# Reading an antibody interface on a ferritin-like protein

The target is a ferritin/DPS domain-containing protein from Planctomycetia, possibly just one domain of it: MSNPRTVYEILQLLEKYHGQRRATYSRLAGDATDAMAQILLEHLVVLEDHSLKVVQGEMQQLDPKHATYLTSGPVLSQEVTHAGDCHCAGDPTFQESLACALESDHLLDQLLHRLEGCSAAPSVLGLAKRLRDLEETKGRQIANFTRMD

The starting binder is an antibody Fv, with heavy-chain and light-chain variable domains: VH: DVQLQESGPSLVKPSQTLSLTCSVTGDSVTSNSWSWIRKFPGNRLEYMGYVNLAGNTAYNPSLKSRISITRDTSKNQYYLDLNSVTTEDTATYYCANRRGHYWGQGTLVTVSA VL: DIVLTQSPATLSVTPGNSVSLSCRASQSVYDQLHWYQQKSHESPRLLIKYATTLMSGIPSRFSGSGSGTDFTLSINSVETEDFGMYFCQQTFDLPYTFGGGTKLEIK

Folding the sequences together gives this model.
């Protein structure tokens, strides 16, 4: 499918992203041989699950009859696919796991910034702020985890 | 060559605690994530839970108040405790690693008065 | 709980023919779907992990495909040693769940 044209379609991409990251971290945690990496990966599963549920909640609050269209669609297909498919090492160390998560989250931050540029509508700007706040909280939780060791 | 072997009673009375041991050879109990799975009469498999490398557990919510999975690094064993059993807990119990690559032979536990 | 529906419940086949076994999930499990074989009086044996990855020591006539909600285990040129029960398992969300199984039997 081509680039998304509505806020709902953006949320569908974010739902797919967080679901894919959750599945990736869950697989890596289940296969892990490094205890510290496994602990971080298990934590990342929880964080992605929370983000996934927040995005699904935003989708449920939208009125399909009043679809909010983007004034300029971002070119998201390759960037979102790359961000969601960001490859971690197959049995990562703690540092490799951290780097993989931070790279993926950096790409997501760029997407959310571009969403703010796609519409001046207060509903879109409010959504973008809520999604950015969610990702900032996630970033602080990851940072706190790494400082404990 | 990792090998797993279940041991414990084959008969447990209702309301008692079912306690099983899995003996691990060929790997350290701290070098893998370990699980318990059971197979009911009629070929239905149920994942009960696991203990990870750090000793943290995750349980099937349907068993959450009754199940405990623990390990003993000095004996290289891990354990299942299932409290307050009923006849519905009659099953073949398997120990396995979380990945499902290694399985024990299974032990039939019957819950009967 | 994520429900895995396996079909058919029983599949009768003449050795030498090929078969496909279906597993359908009640919601997307991405690639977190695994296939097991269990013969009479034996423990389950992992054949395929993460939908498509063949485990070491499993014959190449076995293969897995699919993602999301629809998954297939294929056996090319069934051999007599292949008869038994086949289960799918998802590890996307707790509780991890198994399908009801497909019995592969000689025709």
């Amino acid at each position: 499918m081509s680039n998304p044209r509505t806020v709902y379609e953006i949320l569908q991409l974010l739902e797919k992203y967080h679901g894919q990251r959750r599945a990736t971290y869950s697989r890596l945690a289940g296969d892990a041989t490094d205890a510290m990496a496994q602990i971080l990966l298990e934590h990342l599963v929880v964080l992605e699950d929370h983000s996934l549920k927040v995005v699904q909640g935003e989708m449920q609050q939208l009125d399909p009859k009043h679809a909010t269209y983007l004034t300029s669609g971002p070119v998201l297909s390759q960037e979102v696919t790359h961000a969601g498919d960001c490859h971690c090492a197959g049995d990562p160390t703690f540092q490799e796991s951290l780097a993989c998560a931070l790279e993926s989250d950096h790409l997501l931050d760029q997407l959310l910034h571009r969403l703010e540029g796609c519409s001046a509508a207060p509903s879109v700007l409010g959504l973008a702020k809520r999604l950015r706040d969610l990702e900032e909280t996630k970033g602080r939780q990851i940072a706190n985890f790494t400082r404990m060791d | 060559d990792v090998q797993l072997q279940e041991s414990g009673p084959s008969l447990v009375k209702p309301s008692q605690t079912l306690s099983l041991t899995c003996s691990v050879t060929g790997d350290s109990v701290t070098s893998n994530s370990w699980s318990w799975i059971r197979k009911f009469p009629g070929n239905r498999l149920e994942y009960m839970g696991y203990v990870n490398l750090a000793g943290n557990t995750a349980y099937n919510p349907s068993l959450k108040s009754r199940i405990s999975i623990t390990r003993d690094t000095s004996k290289n064993q891990y354990y299942l405790d299932l409290n307050s059993v009923t006849t519905e807990d009659t099953a073949t119990y398997y120990c396995a690693n979380r990945r499902g690559h290694y399985w024990g032979q299974g032990t039939l536990v019957t819950v009967s008065a | 709980d994520i429900v895995l529906t396996q079909s058919p419940a029983t599949l009768s086949v003449t050795p030498g023919n090929s078969v496909s076994l279906s597993c359908r999930a009640s919601q997307s499990v991405y690639d977190q779907l695994h296939w097991y074989q269990q013969k009479s009086h034996e423990s389950p044996r992992l054949l395929i992990k993460y939908a498509t990855t063949l485990m070491s020591g499993i014959p190449s006539r076995f293969s897995g495909s699919g993602s999301g909600t629809d998954f297939t285990l294929s056996i090319n040129s069934v051999e007599t040693e292949d008869f038994g029960m086949y289960f799918c398992q998802q590890t996307f969300d707790l509780p991890y769940t198994f399908g009801g199984g497909t019995k592969l039997e000689i025709k």

The site covers helical target residues from Gly19 to Asp31 and from Ala35 to Glu42, plus the loop between them. Broadly, the light chain faces the first stretch, while the heavy chain reaches from its end across the loop to the second. Residues are numbered sequentially along each chain, not by an antibody scheme.

Every structure and outcome here is computed, and none is measured. Each variant is built on, and compared with, the parent sequence, meaning the best design so far.

## 1. Heavy-chain Arg99

Heavy-chain Arg99 rests against target Gly30 and forms a salt bridge with target Asp31. What's the likely effect of phenylalanine in its place?

Likely a large loss in binding, with no reliable placement of the antibody. A rigid, uncharged ring probably suits this acidic spot less than a flexible, positive side chain. Arginine stays.

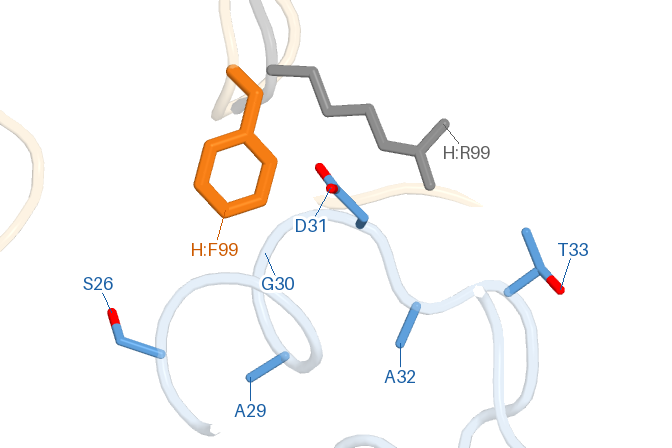
Phenylalanine at heavy-chain 99, overlaid on the parent's pose near target Gly30 and Asp31, with the old side chain gray, the new one orange and target residues blue. Dashes in these pictures mark polar contacts in a single prediction; the text follows the consensus of the predictions, so the two can differ.

## 2. Heavy-chain Ser33 and light-chain Phe92

Heavy-chain Ser33 hydrogen-bonds to target Gln38. Light-chain Phe92 lies against target Arg22 and Ala23, and its backbone bonds to Arg22. How do tyrosine in place of Ser33 and histidine in place of Phe92 alter recognition?

Predicted recognition worsens sharply, and the model finds no convincing pose. Tyrosine may crowd a small space, or histidine may be too polar, but the pair cannot separate these explanations. Neither is kept.

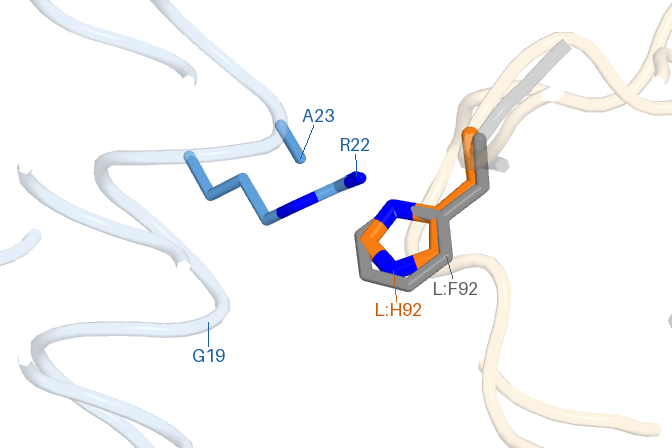
Histidine at light-chain 92, overlaid on the parent's pose beside target Gly19, Arg22 and Ala23.

## 3. Light-chain Asp93

Light-chain Asp93 forms a salt bridge with target Arg22. Up, down or flat: where does binding go with tyrosine in its place?

Flat, by prediction. Tyrosine lies against Arg22, and that packing plausibly makes up for the lost charge pair. The parent sequence keeps aspartate.

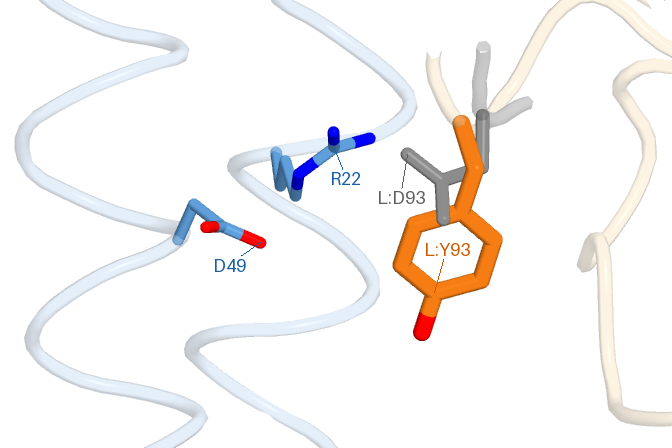
Tyrosine in place of light-chain Asp93, with target Arg22 and Asp49.

## 4. Heavy-chain His101

Heavy-chain His101, in CDR-H3, has no consistent contact with the target. Does glutamate in its place make a better binder?

Yes, it is predicted to be better. Glutamate makes no consistent contact either, and heavy-chain Arg99 loses its salt bridge to target Asp31, so the contacts don't explain the gain. This variant becomes the parent sequence.

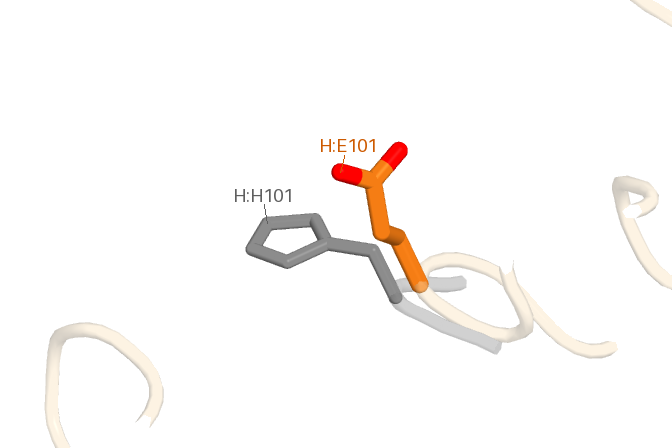
Glutamate in place of heavy-chain His101, with no target residue near enough to draw.

## 5. Light-chain Tyr50

Light-chain Tyr50 sits against target Arg27 and Asp31 and hydrogen-bonds to the latter. What's valine in its place likely to do to binding?

Likely diminish it greatly, leaving the pose uncertain. Short, nonpolar valine presumably supplies neither the ring's broad surface nor the hydroxyl's bond. Tyrosine stays.

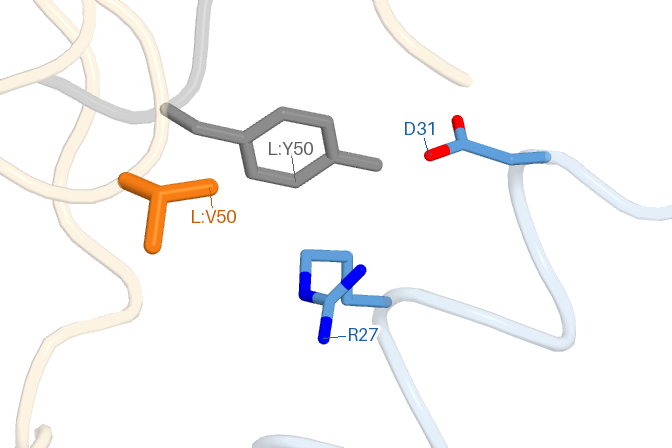
Valine in place of light-chain Tyr50, with target Arg27 and Asp31.

## 6. Light-chain Phe92

Light-chain Phe92 touches target Arg22 and Ala23, with a backbone hydrogen bond to Arg22. Is binding lost with methionine in its place?

No, the model predicts a gain. Methionine keeps the same contacts, so they offer no clear explanation, though a flexible nonpolar chain may fit the helix more comfortably. The substitution joins the parent sequence.

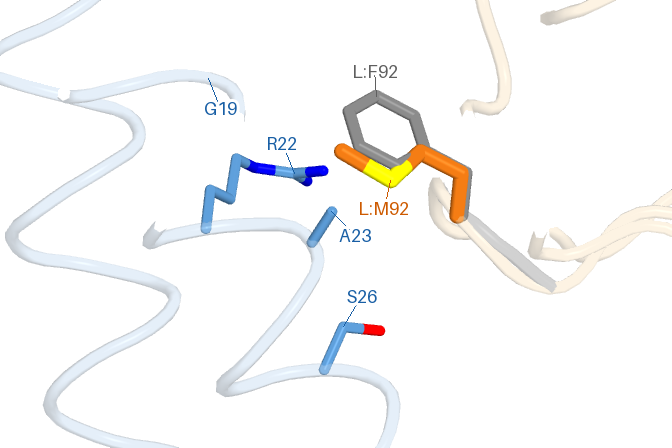
Methionine in place of light-chain Phe92, with target Gly19, Arg22, Ala23 and Ser26.

## 7. Heavy-chain Arg98 and light-chain Tyr50

Heavy-chain Arg98 rests on target Gly30 and forms a salt bridge with target Glu42, while light-chain Tyr50 meets target Arg27 and Asp31. What's the likely effect of lysine in place of Arg98 and phenylalanine in place of Tyr50?

Likely a large loss in binding, without a dependable pose. Both substitutions look conservative, yet lysine has less reach than arginine, and phenylalanine lacks the hydroxyl that bonds to Asp31. Either could be responsible, and both are dropped.

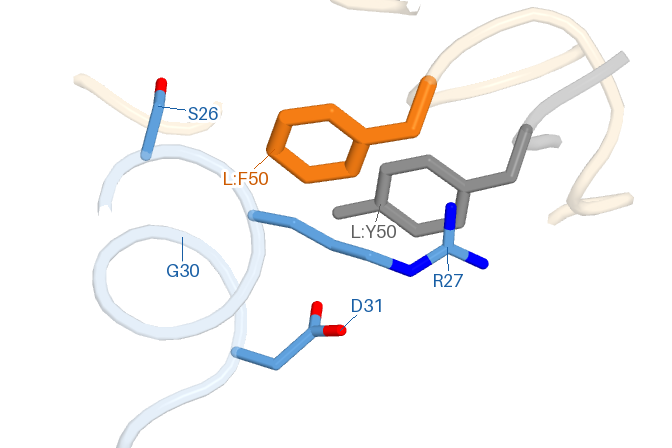
Phenylalanine in place of light-chain Tyr50, with target Ser26, Arg27, Gly30 and Asp31.

## 8. Heavy-chain Arg98

Heavy-chain Arg98 spans target Gly30 and Glu42. How does valine in its place alter recognition?

Modelled recognition is far worse, and the antibody has no clear placement. Valine is uncharged and probably much too short to bridge those residues. Arginine stays.

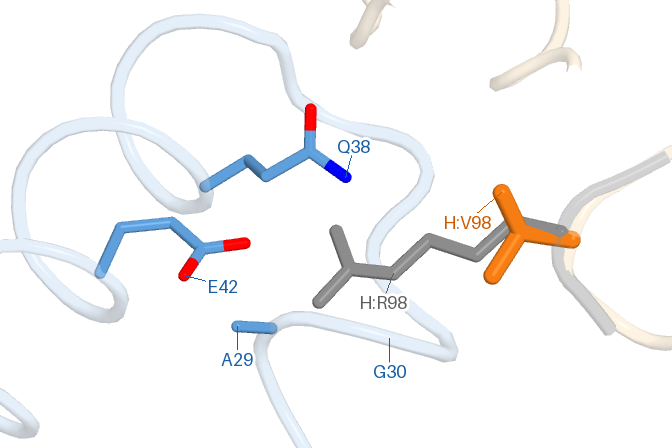
Valine at heavy-chain 98, overlaid on the parent's pose near target Gly30, Gln38 and Glu42.

## 9. Heavy-chain Ala58 and light-chain Gln32

Heavy-chain Ala58 has no regular target contact. Light-chain Gln32 hydrogen-bonds to the backbone of target Ala23 and leans on target Arg27. Up, down or flat: where does binding go with lysine in place of Ala58 and leucine in place of Gln32?

Up, by prediction. Leucine packs against Ala23 and Arg27, lysine just grazes target Glu42, and heavy-chain Tyr50 gains a hydrogen bond to Glu42. Nonpolar packing, added positive charge or the new bond could each help, so neither substitution gets sole credit. Both enter the parent sequence.

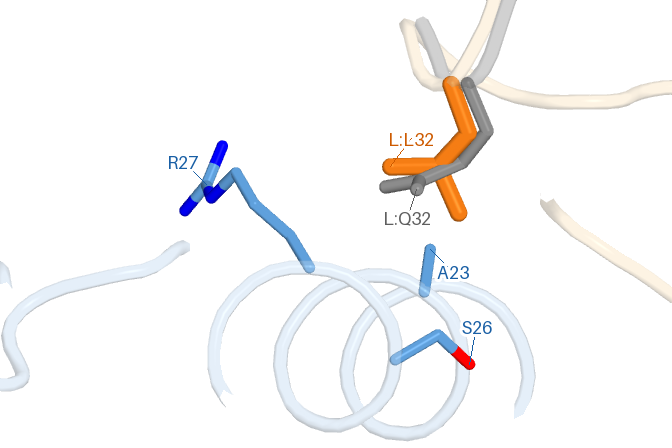
Leucine in place of light-chain Gln32, with target Ala23, Ser26 and Arg27.

## 10. Heavy-chain Arg99

Heavy-chain Arg99 now lies against target Asp31 without a salt bridge. Does lysine in its place make a better binder?

No, the two are predicted to be on par. Lysine makes the same contact. Given the phenylalanine result, a long, positive side chain seems to be enough here. Arginine is retained.

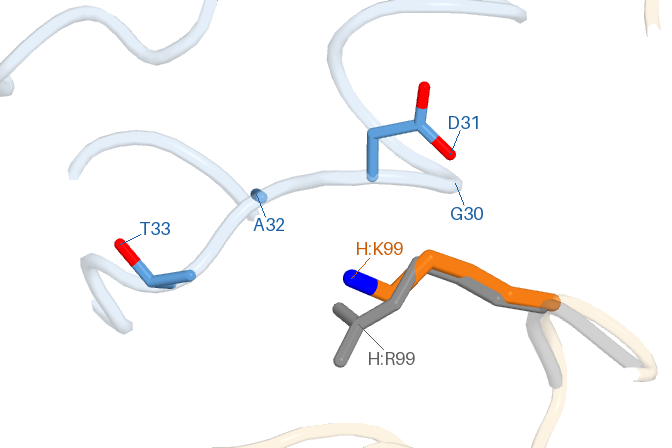
Lysine in place of heavy-chain Arg99, with target Gly30, Asp31, Ala32 and Thr33.

## 11. Heavy-chain Asn52

Heavy-chain Asn52 packs against target Gln38 and hydrogen-bonds to both Gln38 and Glu42. What's isoleucine in its place likely to do to binding?

Likely next to nothing. Isoleucine still touches Gln38, but both bonds vanish, as does the one from heavy-chain Tyr50 to Glu42. Perhaps these bonds are worth little more than bonds to water. Asparagine stays.

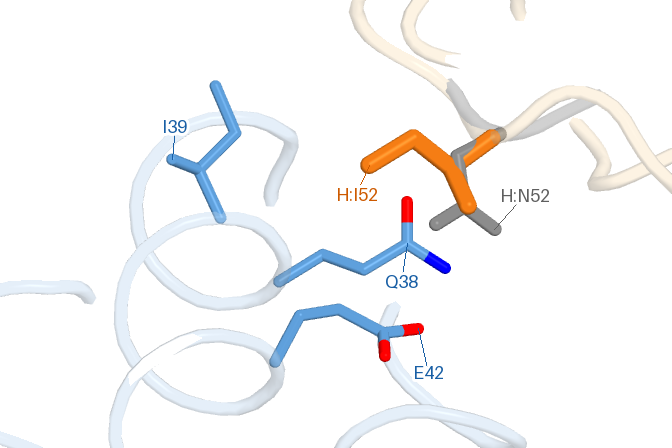
Isoleucine in place of heavy-chain Asn52, with target Gln38, Ile39 and Glu42.

## 12. Heavy-chain Ser33 and light-chain Met92

Heavy-chain Ser33 bonds to target Gln38, and light-chain Met92 packs against target Arg22 and Ala23. Is binding lost with glutamine in place of each?

Yes, predicted binding declines steeply. Heavy-chain Gln33 bonds to and packs against Gln38, and adds bonds to the backbone of target Ala29 and Gly30. Light-chain Gln92 keeps the backbone bond to Arg22 but loses the packing. That loss may outweigh the new bonds, or position 33 may be crowded. Neither substitution is kept.

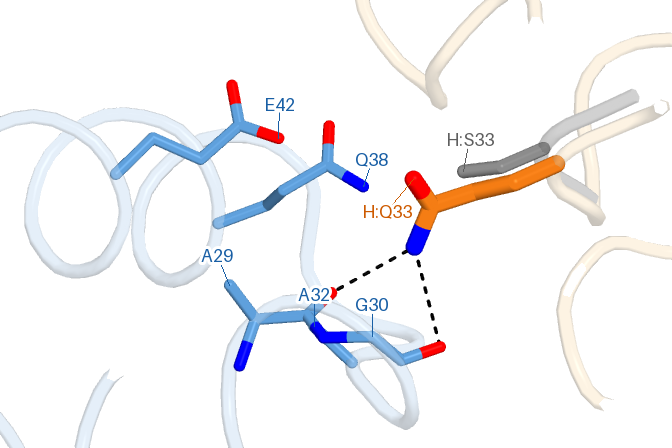
Glutamine in place of heavy-chain Ser33, with target Ala29, Gly30, Gln38 and Glu42.

## 13. Heavy-chain Leu53 and light-chain Tyr30

Heavy-chain Leu53 nestles against target Thr33, Ala35 and Gln38, bonding to Gln38 through its backbone. Light-chain Tyr30 covers target Gly19, Gln20 and Ala23. What's the likely effect of aspartate in place of Leu53 and arginine in place of Tyr30?

Likely a large loss in binding, with no trustworthy pose. Both put charge on largely nonpolar patches, which is probably costly, though their shares are unknown. The parent sequence stands.

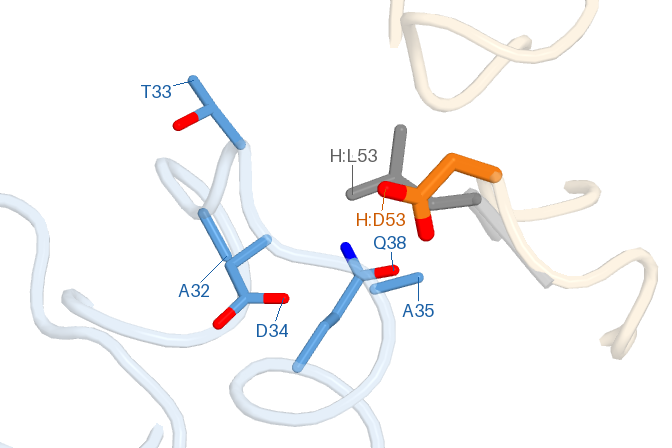
Aspartate at heavy-chain 53, overlaid on the parent's pose near target Thr33, Asp34, Ala35 and Gln38.

## 14. Heavy-chain Arg98

Heavy-chain Arg98 still touches target Gly30 and pairs with target Glu42. How does serine in its place alter recognition?

Predicted recognition worsens greatly. Serine makes no lasting target contact, heavy-chain Asn52 loses its bond to Gln38, and light-chain Met92 loses contact with Ala23. Arginine's reach and charge appear to steady the wider interface, so it stays.

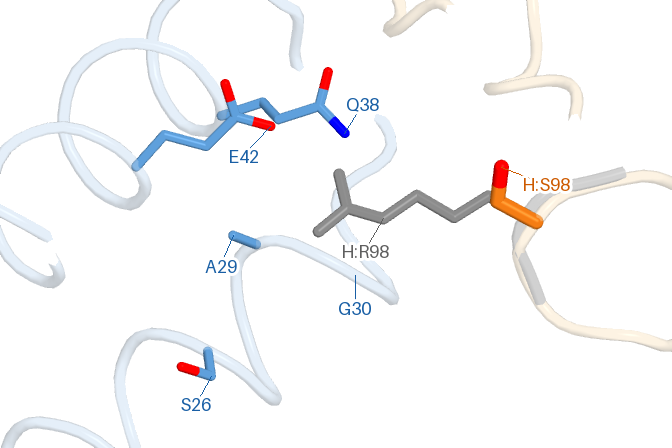
Serine in place of heavy-chain Arg98, with target Gly30, Gln38 and Glu42.

## What this target wants

The best design is variant 9, with heavy-chain Lys58 and Glu101 and light-chain Leu32 and Met92: VH: DVQLQESGPSLVKPSQTLSLTCSVTGDSVTSNSWSWIRKFPGNRLEYMGYVNLAGNTKYNPSLKSRISITRDTSKNQYYLDLNSVTTEDTATYYCANRRGEYWGQGTLVTVSA VL: DIVLTQSPATLSVTPGNSVSLSCRASQSVYDLLHWYQQKSHESPRLLIKYATTLMSGIPSRFSGSGSGTDFTLSINSVETEDFGMYFCQQTMDLPYTFGGGTKLEIK

It is predicted to bind far better than the starting antibody, and its interface is modelled with confidence.

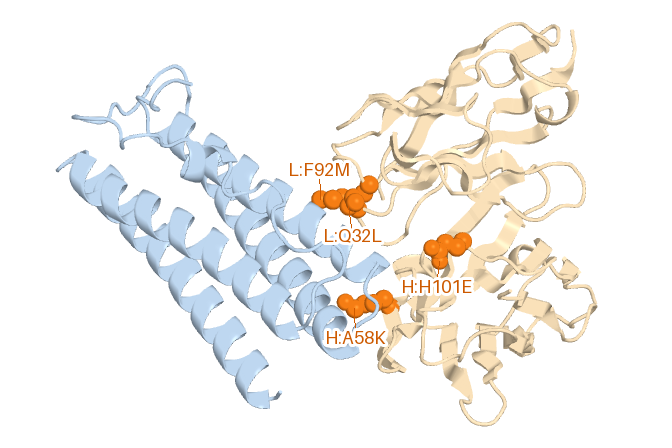
The final complex, with the target pale blue, the binder pale orange and side chains that differ from the start as orange spheres.

The predictions most clearly favor arginine at heavy-chain 98, reaching target Glu42, and tyrosine at light-chain 50, meeting target Arg27 and Asp31. Heavy-chain 99 accepts either arginine or lysine. Light-chain 92 does best with methionine, and heavy-chain Glu101 helps for unclear reasons.

On evidence from paired substitutions only, they also favor a small serine at heavy-chain 33, lysine at heavy-chain 58, and nonpolar or aromatic packing from heavy-chain Leu53 and light-chain Tyr30 and Leu32. Heavy-chain 52 and light-chain 93 each tolerate trading polar bonds for packing. Light-chain Asp31 forms a salt bridge with target Arg27 in the final model, but no variant tests it.

The predictions argue against short side chains at heavy-chain 98 or light-chain 50, phenylalanine at heavy-chain 99 and, more tentatively, polar or charged replacements over target Ala23 and Ala35.